The target was a bacterial stress-response A/B barrel domain-containing protein.

Target sequence: MITHVVMMKFKPEVCDNDIDELEALLDGLPDKIDEIQSYDFGRDLVGSDRSYNFALVSVFANRDTLKHYQEHPAHQVVVKKLGGMCEHIAVVDYRNAPYRQQDENEPDPLKRNDLFRRP

Starting minibinder: WSIDEVIEEIWRLLQNPEIPPEVKKLLRKIYLMLQRMRRRGEPSFKSPEDLREYLELAREAIEAMAKSPMSPELVKAIREALERVLQLN

The two are predicted to dock like this:
């Protein structure tokens, strides 16, 4: 699975109504784009000098389904709106880890996370 | 159960490869609906229309499970998750 992370820094003239419109467009995408497996977004709460203003975290099965999402007409409407709103956009696409044999014959009780456990 | 806990439980179920594709599709719709509810600050169903949408998806998921070979334990786990969605507060 691939996690698609987008961080957005808005232009100074962007108002709450612009962000409400963006949120409405994003809220509609899971109903229109079957490739979306998880889709979550929100406004920054902290507002520090290093903060971006908005983030999206989404999950896709593989690179092909991510590509279909990015090419989808409903997503292109969002891309156009972001182009008018954003001063900067940062993107990271990473493979979900650790991968494990979740599965199938063996419910993994808890040891799948050993790589991330540090005293 | 909180909405965060129910979202995590359904996500965990969606990772099970034994779930038939038709059941998985319906559970994913429920999962995405719950994520939308959480984003809107709605820890439970706030309107009859939202509850009706959920009940339709849940009914379809139960019907799809009845038509598919699945372990009784997995069927039970999915039914319990669907019940927890109804019990959100």
């Amino acid at each position: 699975m691939i996690t698609h992370v987008v961080m957005m820094k808005f232009k100074p003239e962007v108002c709450d109504n612009d962000i409400d419109e963006l949120e409405a467009l994003l809220d509609g995408l899971p109903d229109k784009i079957d490739e979306i497996q998880s889709y979550d977004f929100g406004r920054d709460l902290v507002g520090s000098d290093r903060s971006y203003n908005f983030a999206l975290v989404s999950v896709f099965a593989n690179r092909d389904t991510l590509k279909h999402y990015q090419e989808h007409p409903a997503h292109q409407v969002v891309v156009k709106k972001l182009g008018g709103m954003c001063e900067h956009i940062a993107v990271v696409d990473y493979r979900n880890a650790p991968y494990r044999q979740q599965d199938e014959n063996e419910p993994d009780p808890l040891k799948r996370n050993d790589l991330f456990r540090r005293p | 159960w909180s909405i965060d806990e129910v979202i995590e439980e359904i996500w965990r179920l969606l990772q099970n490869p034994e779930i038939p594709p038709e059941v998985k599709k319906l559970l994913r719709k429920i999962y995405l609906m719950l994520q939308r509810m959480r984003r809107r600050g709605e820890p439970s169903f706030k309107s009859p229309e939202d509850l009706r949408e959920y009940l339709e998806l849940a009914r379809e998921a139960i019907e799809a499970m009845a038509k598919s070979p699945m372990s009784p334990e997995l069927v039970k786990a999915i039914r319990e998750a669907l019940e927890r969605v109804l019990q959100l507060n």

All structures and outcomes here were predicted by computation, not measured.

The first mutant, Glu18Gln/Leu32Arg, came out far behind the starting design in the prediction. Leu32, on binder helix 2, had rested against target Pro30 and Ser38, whereas loop residue Glu18 had no lasting partner. The mutant could not be placed reliably, perhaps because a long, charged side chain fitted poorly where leucine had sat.

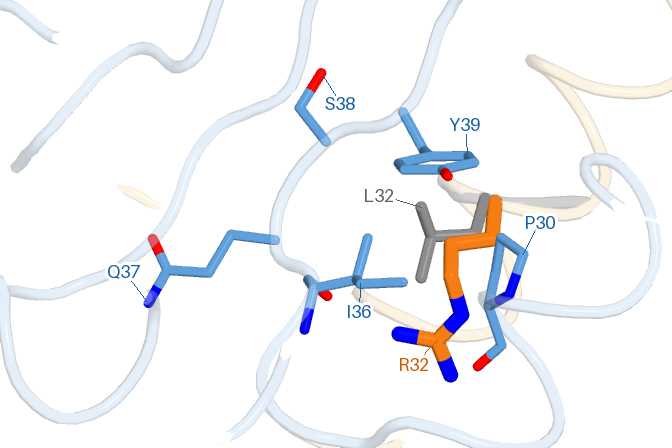
Leu32Arg overlaid on the earlier pose, with the old side chain gray, the new one orange, and target Pro30 and Ile36 to Tyr39 blue. Only one of the repeated predictions is pictured each time, with dashes for its possible hydrogen bonds; the text follows the consensus of the predictions, so the two can differ.

Arg28Ile/Leu32Met/Gln35Tyr was also expected to hurt greatly. All three positions lay on helix 2, where Arg28 had leaned on target Gln37 and Gln35 had hydrogen-bonded to target Ser38 and the Tyr39 backbone. Bulky tyrosine might have disrupted those bonds, but no dependable complex emerged and no single substitution could be blamed.

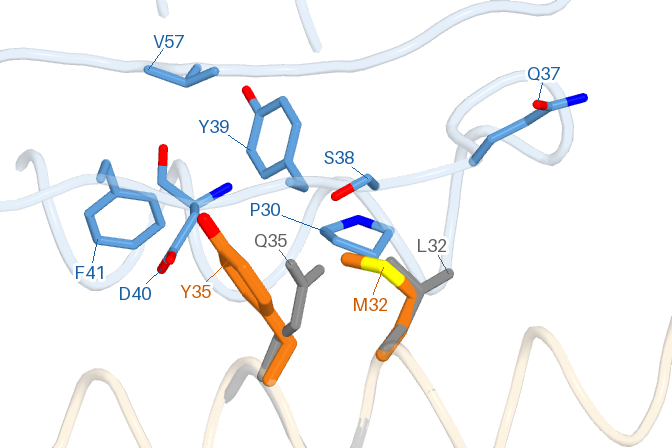
Leu32Met and Gln35Tyr overlaid on the earlier pose, near target Pro30, Gln37 to Phe41, and Val57.

Glu8Arg/Tyr31Phe came out ahead in the prediction and became the working design. On helix 2, Phe31 kept tyrosine's packing against target Ser38 but lost its hydrogen bond to that residue, and the binder shifted. Position 8, on helix 1, had no stable partner before or after. The hydroxyl thus seemed dispensable, although either substitution could have supplied the gain.

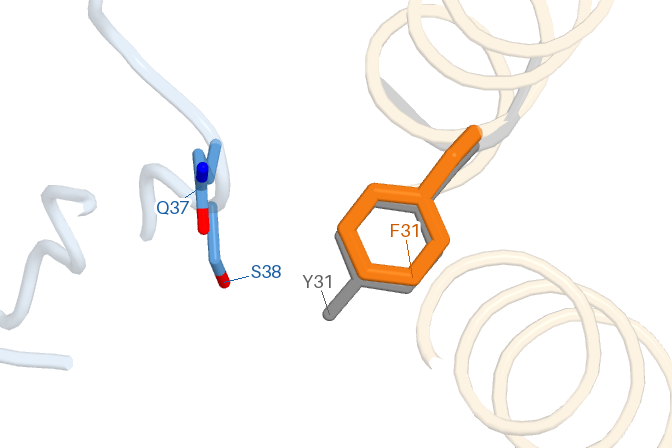
Tyr31Phe beside target Gln37 and Ser38.

The prediction put Gln15Phe/Arg36Asn far behind the working design. Phe15, on helix 1, lay against target Met1 as glutamine had. On helix 2, Arg36 had packed against target Asp27 and formed a salt bridge with Asp31, whereas Asn36 only hydrogen-bonded to the Asp27 backbone. Binder Arg39 also lost its packing against target Asp40. Removing positive charge beside these aspartates was one plausible cause.

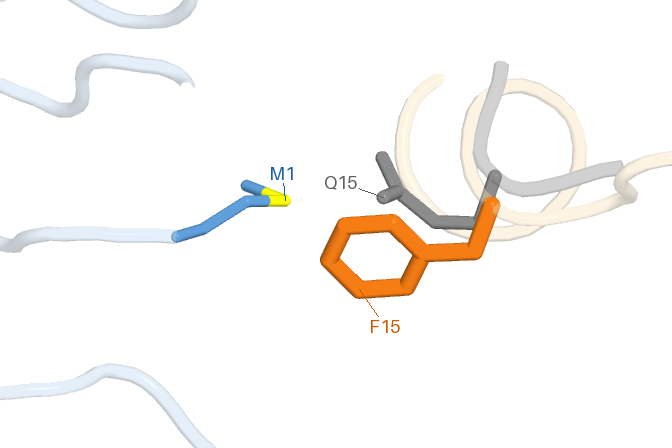
Gln15Phe beside target Met1.

Gln15Lys/Pro17Leu/Leu32Ser was expected to hurt badly. No trustworthy arrangement was found for the pair. Loop residue Pro17 had made no regular contact, so suspicion fell on lysine beside target Met1 and on serine, probably too small and polar to cover target Pro30 and Ser38 as leucine had.

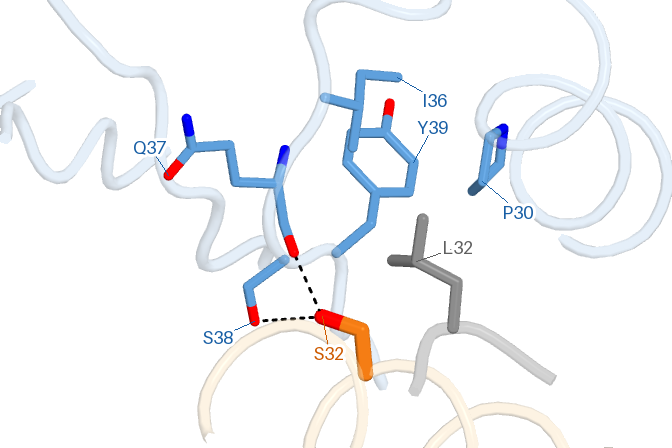
Leu32Ser with target Pro30 and Ile36 to Tyr39.

Trp1Gln/Arg40His/Pro43Arg was expected to help, and all three substitutions joined the working design. On helix 2, Arg40's salt bridge to target Asp27 gave way to a hydrogen bond from His40, while binder Arg39 still paired with that aspartate. Loop positions 1 and 43 had no settled partners in either design, and the contacts did not explain the gain.

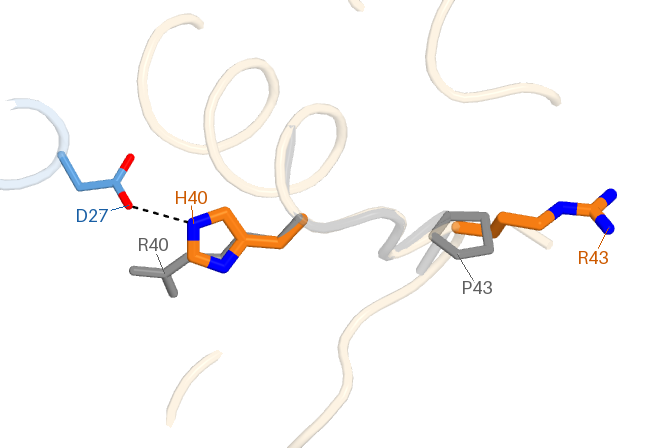
Arg40His and Pro43Arg with target Asp27, the old binder superimposed on the new pose.

Pro17Trp/Arg36Met/Arg39Ala fell far behind in the prediction. Arg36 by now only grazed target Asp27, but Arg39, a turn further along helix 2, had formed salt bridges with target Asp27 and Asp40, hydrogen-bonded to the Tyr39 backbone and lain against Asp40 and Phe41. Alanine could not sustain that network, a likely reason why the mutant had no clear placement, though the other substitutions may have contributed.

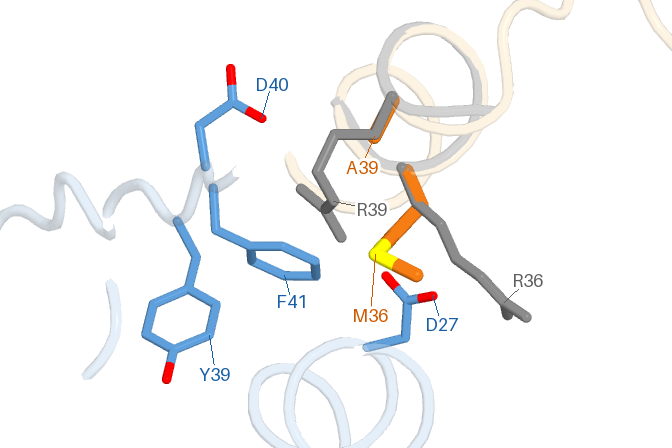
Arg39Ala and Arg36Met overlaid on the earlier pose, with target Asp27, Tyr39, Asp40 and Phe41.

Leu74Ile/Lys76Arg came out about level in the prediction and was not kept. The binder's position changed, but these conservative substitutions sat on helix 4, and neither the old nor the new side chains consistently reached the target.

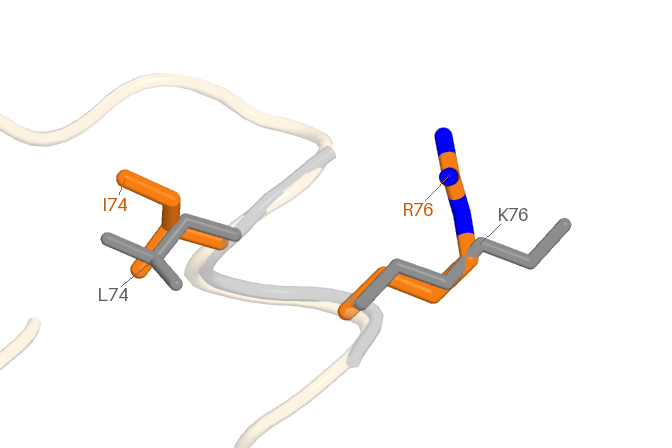
Leu74Ile and Lys76Arg, with no target residue near enough to draw.

With Trp11Met/Leu32Met, the design dropped far behind in the prediction. Trp11, on helix 1, had covered target Met1, Ser38 and Val59, and Met11 held none of them. The binder moved, and its Gln15 lost target Met1. Since Met32 kept leucine's contacts and added target Ile36, the missing tryptophan ring was the likelier cause.

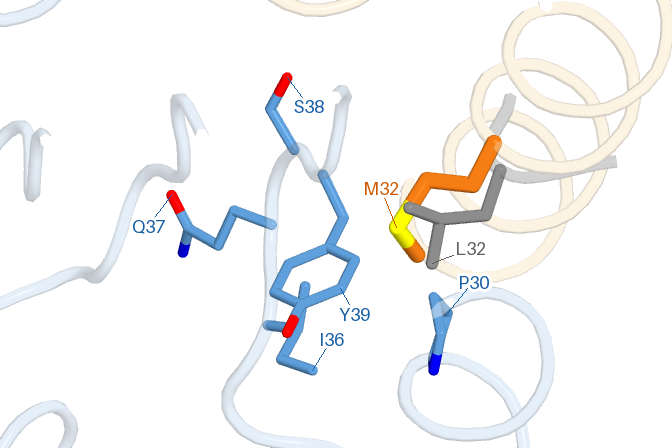
Leu32Met with target Pro30 and Ile36 to Tyr39.

Arg8Ala/Asn16His was expected to make little difference, and the working design stayed as it was. Neither position engaged the target persistently, before or after. The tolerance of alanine suggested that binder position 8 did not need arginine.

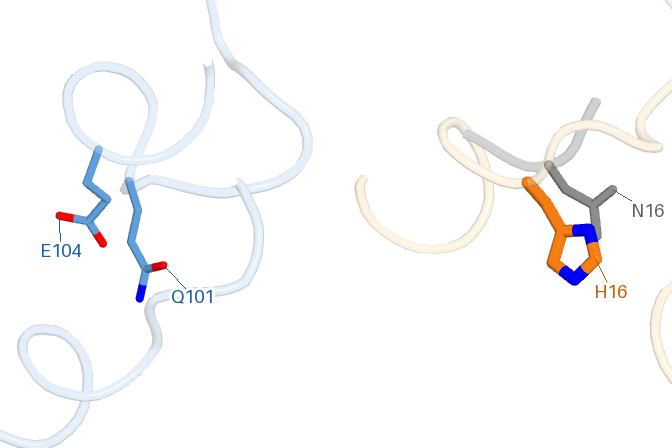
Asn16His with target Gln101 and Glu104.

Arg28Met/Gln35Arg was expected to hurt severely. It altered both the residue lying on target Gln37 and the one bonded to target Ser38 and Tyr39, and it yielded no credible complex. Glutamine's amide can both donate and accept hydrogen bonds, which the longer, donor-only arginine could not copy. However, both mutants that replaced Gln35 also replaced Arg28, leaving their effects entangled.

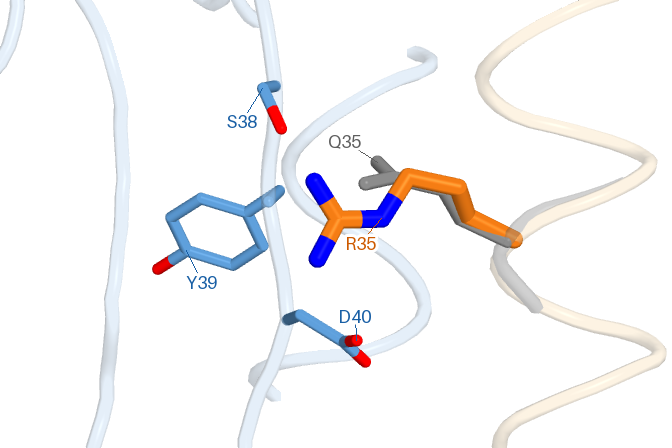
Gln35Arg overlaid on the earlier pose, with target Ser38, Tyr39 and Asp40.

Arg8Pro/Glu9Thr/Arg36Tyr roughly tied with the working design in the prediction and was not carried forward. Tyr36 settled against target Asp27, which arginine had only brushed, and binder Pro17 gained contact with target Tyr99. Positions 8 and 9 remained unengaged. The added packing brought no net benefit, possibly because proline strained helix 1.

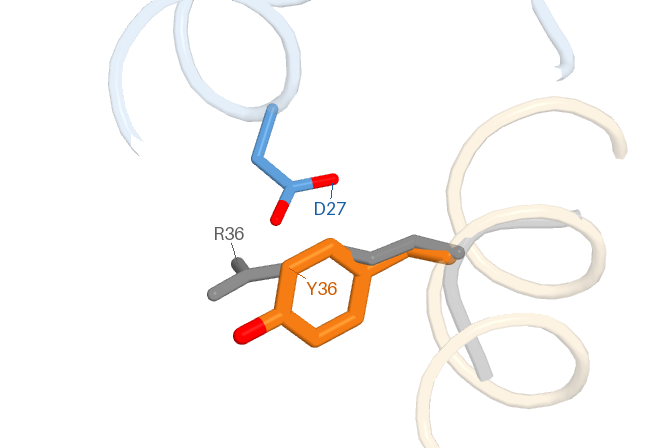
Arg36Tyr beside target Asp27.

Arg8Val/Arg36Ile came out behind in the prediction. The contacts offered no explanation, since binder Ile36 skimmed target Asp27 as arginine had and Val8 found no partner. Both new side chains were beta-branched, a shape that may have suited the helices less well.

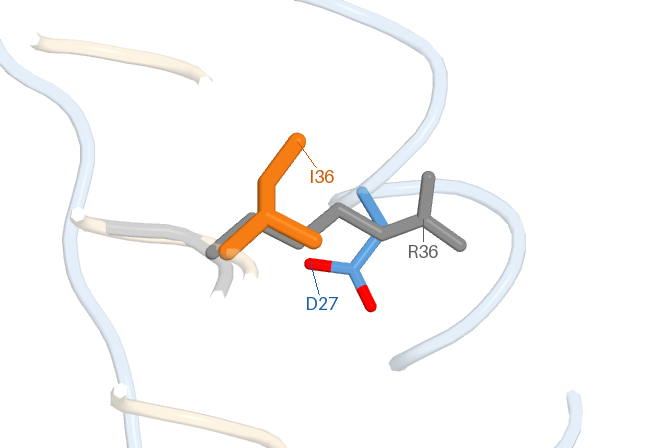
Arg36Ile beside target Asp27.

Arg8Gln/Arg36Glu was expected to hurt a great deal. The old residues had offered just a glancing contact, from Arg36 to target Asp27, yet the mutant could not be positioned with any certainty. Repulsion between the new glutamate and target Asp27 and Asp31 was a reasonable inference, since uncharged tyrosine had been tolerated there.

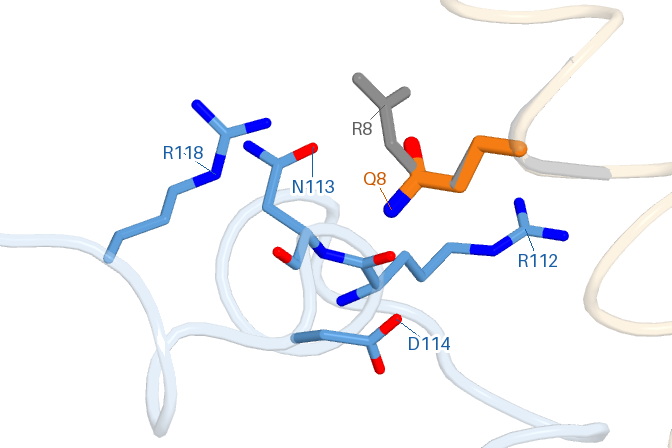
Arg8Gln overlaid on the earlier pose, with target Arg112, Asn113, Asp114 and Arg118.

The prediction left Glu9Leu/Asn16Gln/Arg28Glu far behind. Glu28 scarcely reached target Gln37, where arginine had packed, and the binder shifted. Leu9 gained only a faint contact with target Leu115, and loop position 16 still had no regular partner. The shorter, oppositely charged side chain at 28 was the most likely cause.

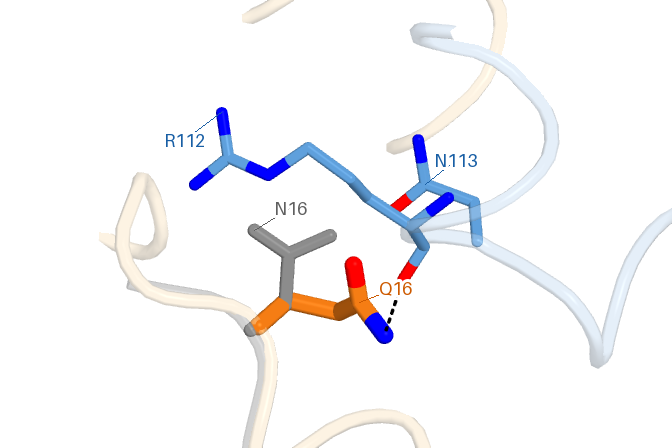
Asn16Gln with target Arg112 and Asn113, the old binder superimposed on the new pose.

Arg8Tyr/Arg28Lys/Arg36Gln was expected to hurt. Lys28 kept the packing against target Gln37 and added hydrogen bonds to the backbone of target Asp34 and Ile36. Binder Gln36 grazed target Asp27 as arginine had, and position 8 remained free. These contacts did not account for the setback.

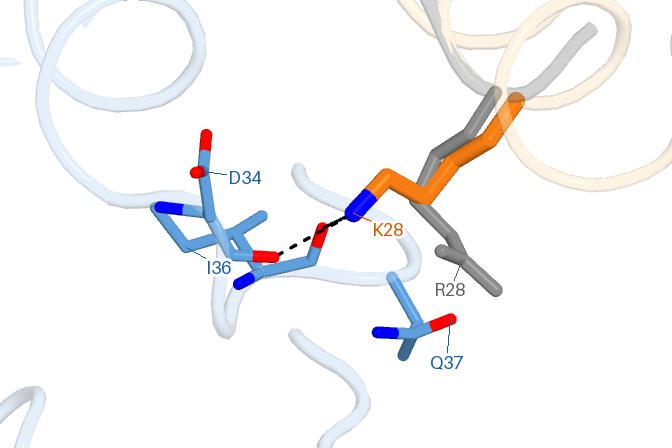
Arg28Lys with target Asp34, Ile36 and Gln37.

The best design overall carried Trp1Gln/Glu8Arg/Tyr31Phe/Arg40His/Pro43Arg. It came out ahead of the start in the prediction, with a confidently modelled interface.

Final sequence: QSIDEVIREIWRLLQNPEIPPEVKKLLRKIFLMLQRMRRHGERSFKSPEDLREYLELAREAIEAMAKSPMSPELVKAIREALERVLQLN

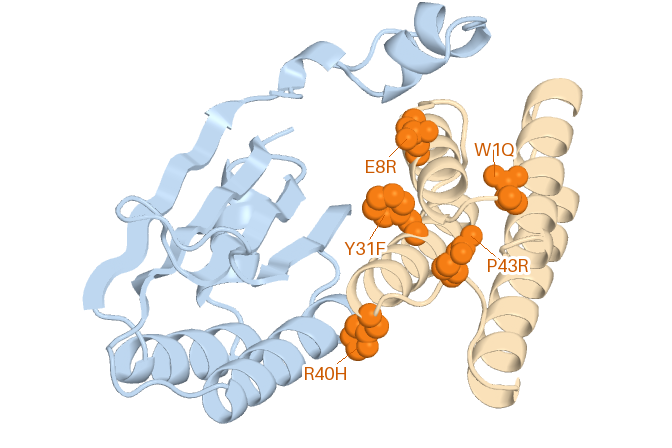
The whole final complex, with the target pale blue, the binder pale orange and side chains that differ from the start as orange spheres.

The predictions favored an interface carried by binder helix 2 with support from helix 1, although every mutant combined substitutions, so individual roles remained inferences. Around target Ser38, they favored a broad aromatic residue at binder position 11, a ring at 31 with no need for a hydroxyl, leucine at 32 and a hydrogen-bonding glutamine at 35. Alongside these, binder Gln15 lay against target Met1 and Tyr99, and the long Arg28 against target Gln37. Facing target Asp27 and Asp40, they favored positive charge and hydrogen bonding: binder Arg39 bridged both aspartates, Arg38 (never varied) paired with Asp40, and His40 bonded to Asp27.

The predictions argued against acidic residues at binder positions 28 and 36, smaller side chains at 11 and 39, charged or small polar ones at 32, and bulkier replacements for Gln15 or Gln35. Extra contacts alone did not ensure a better predicted design.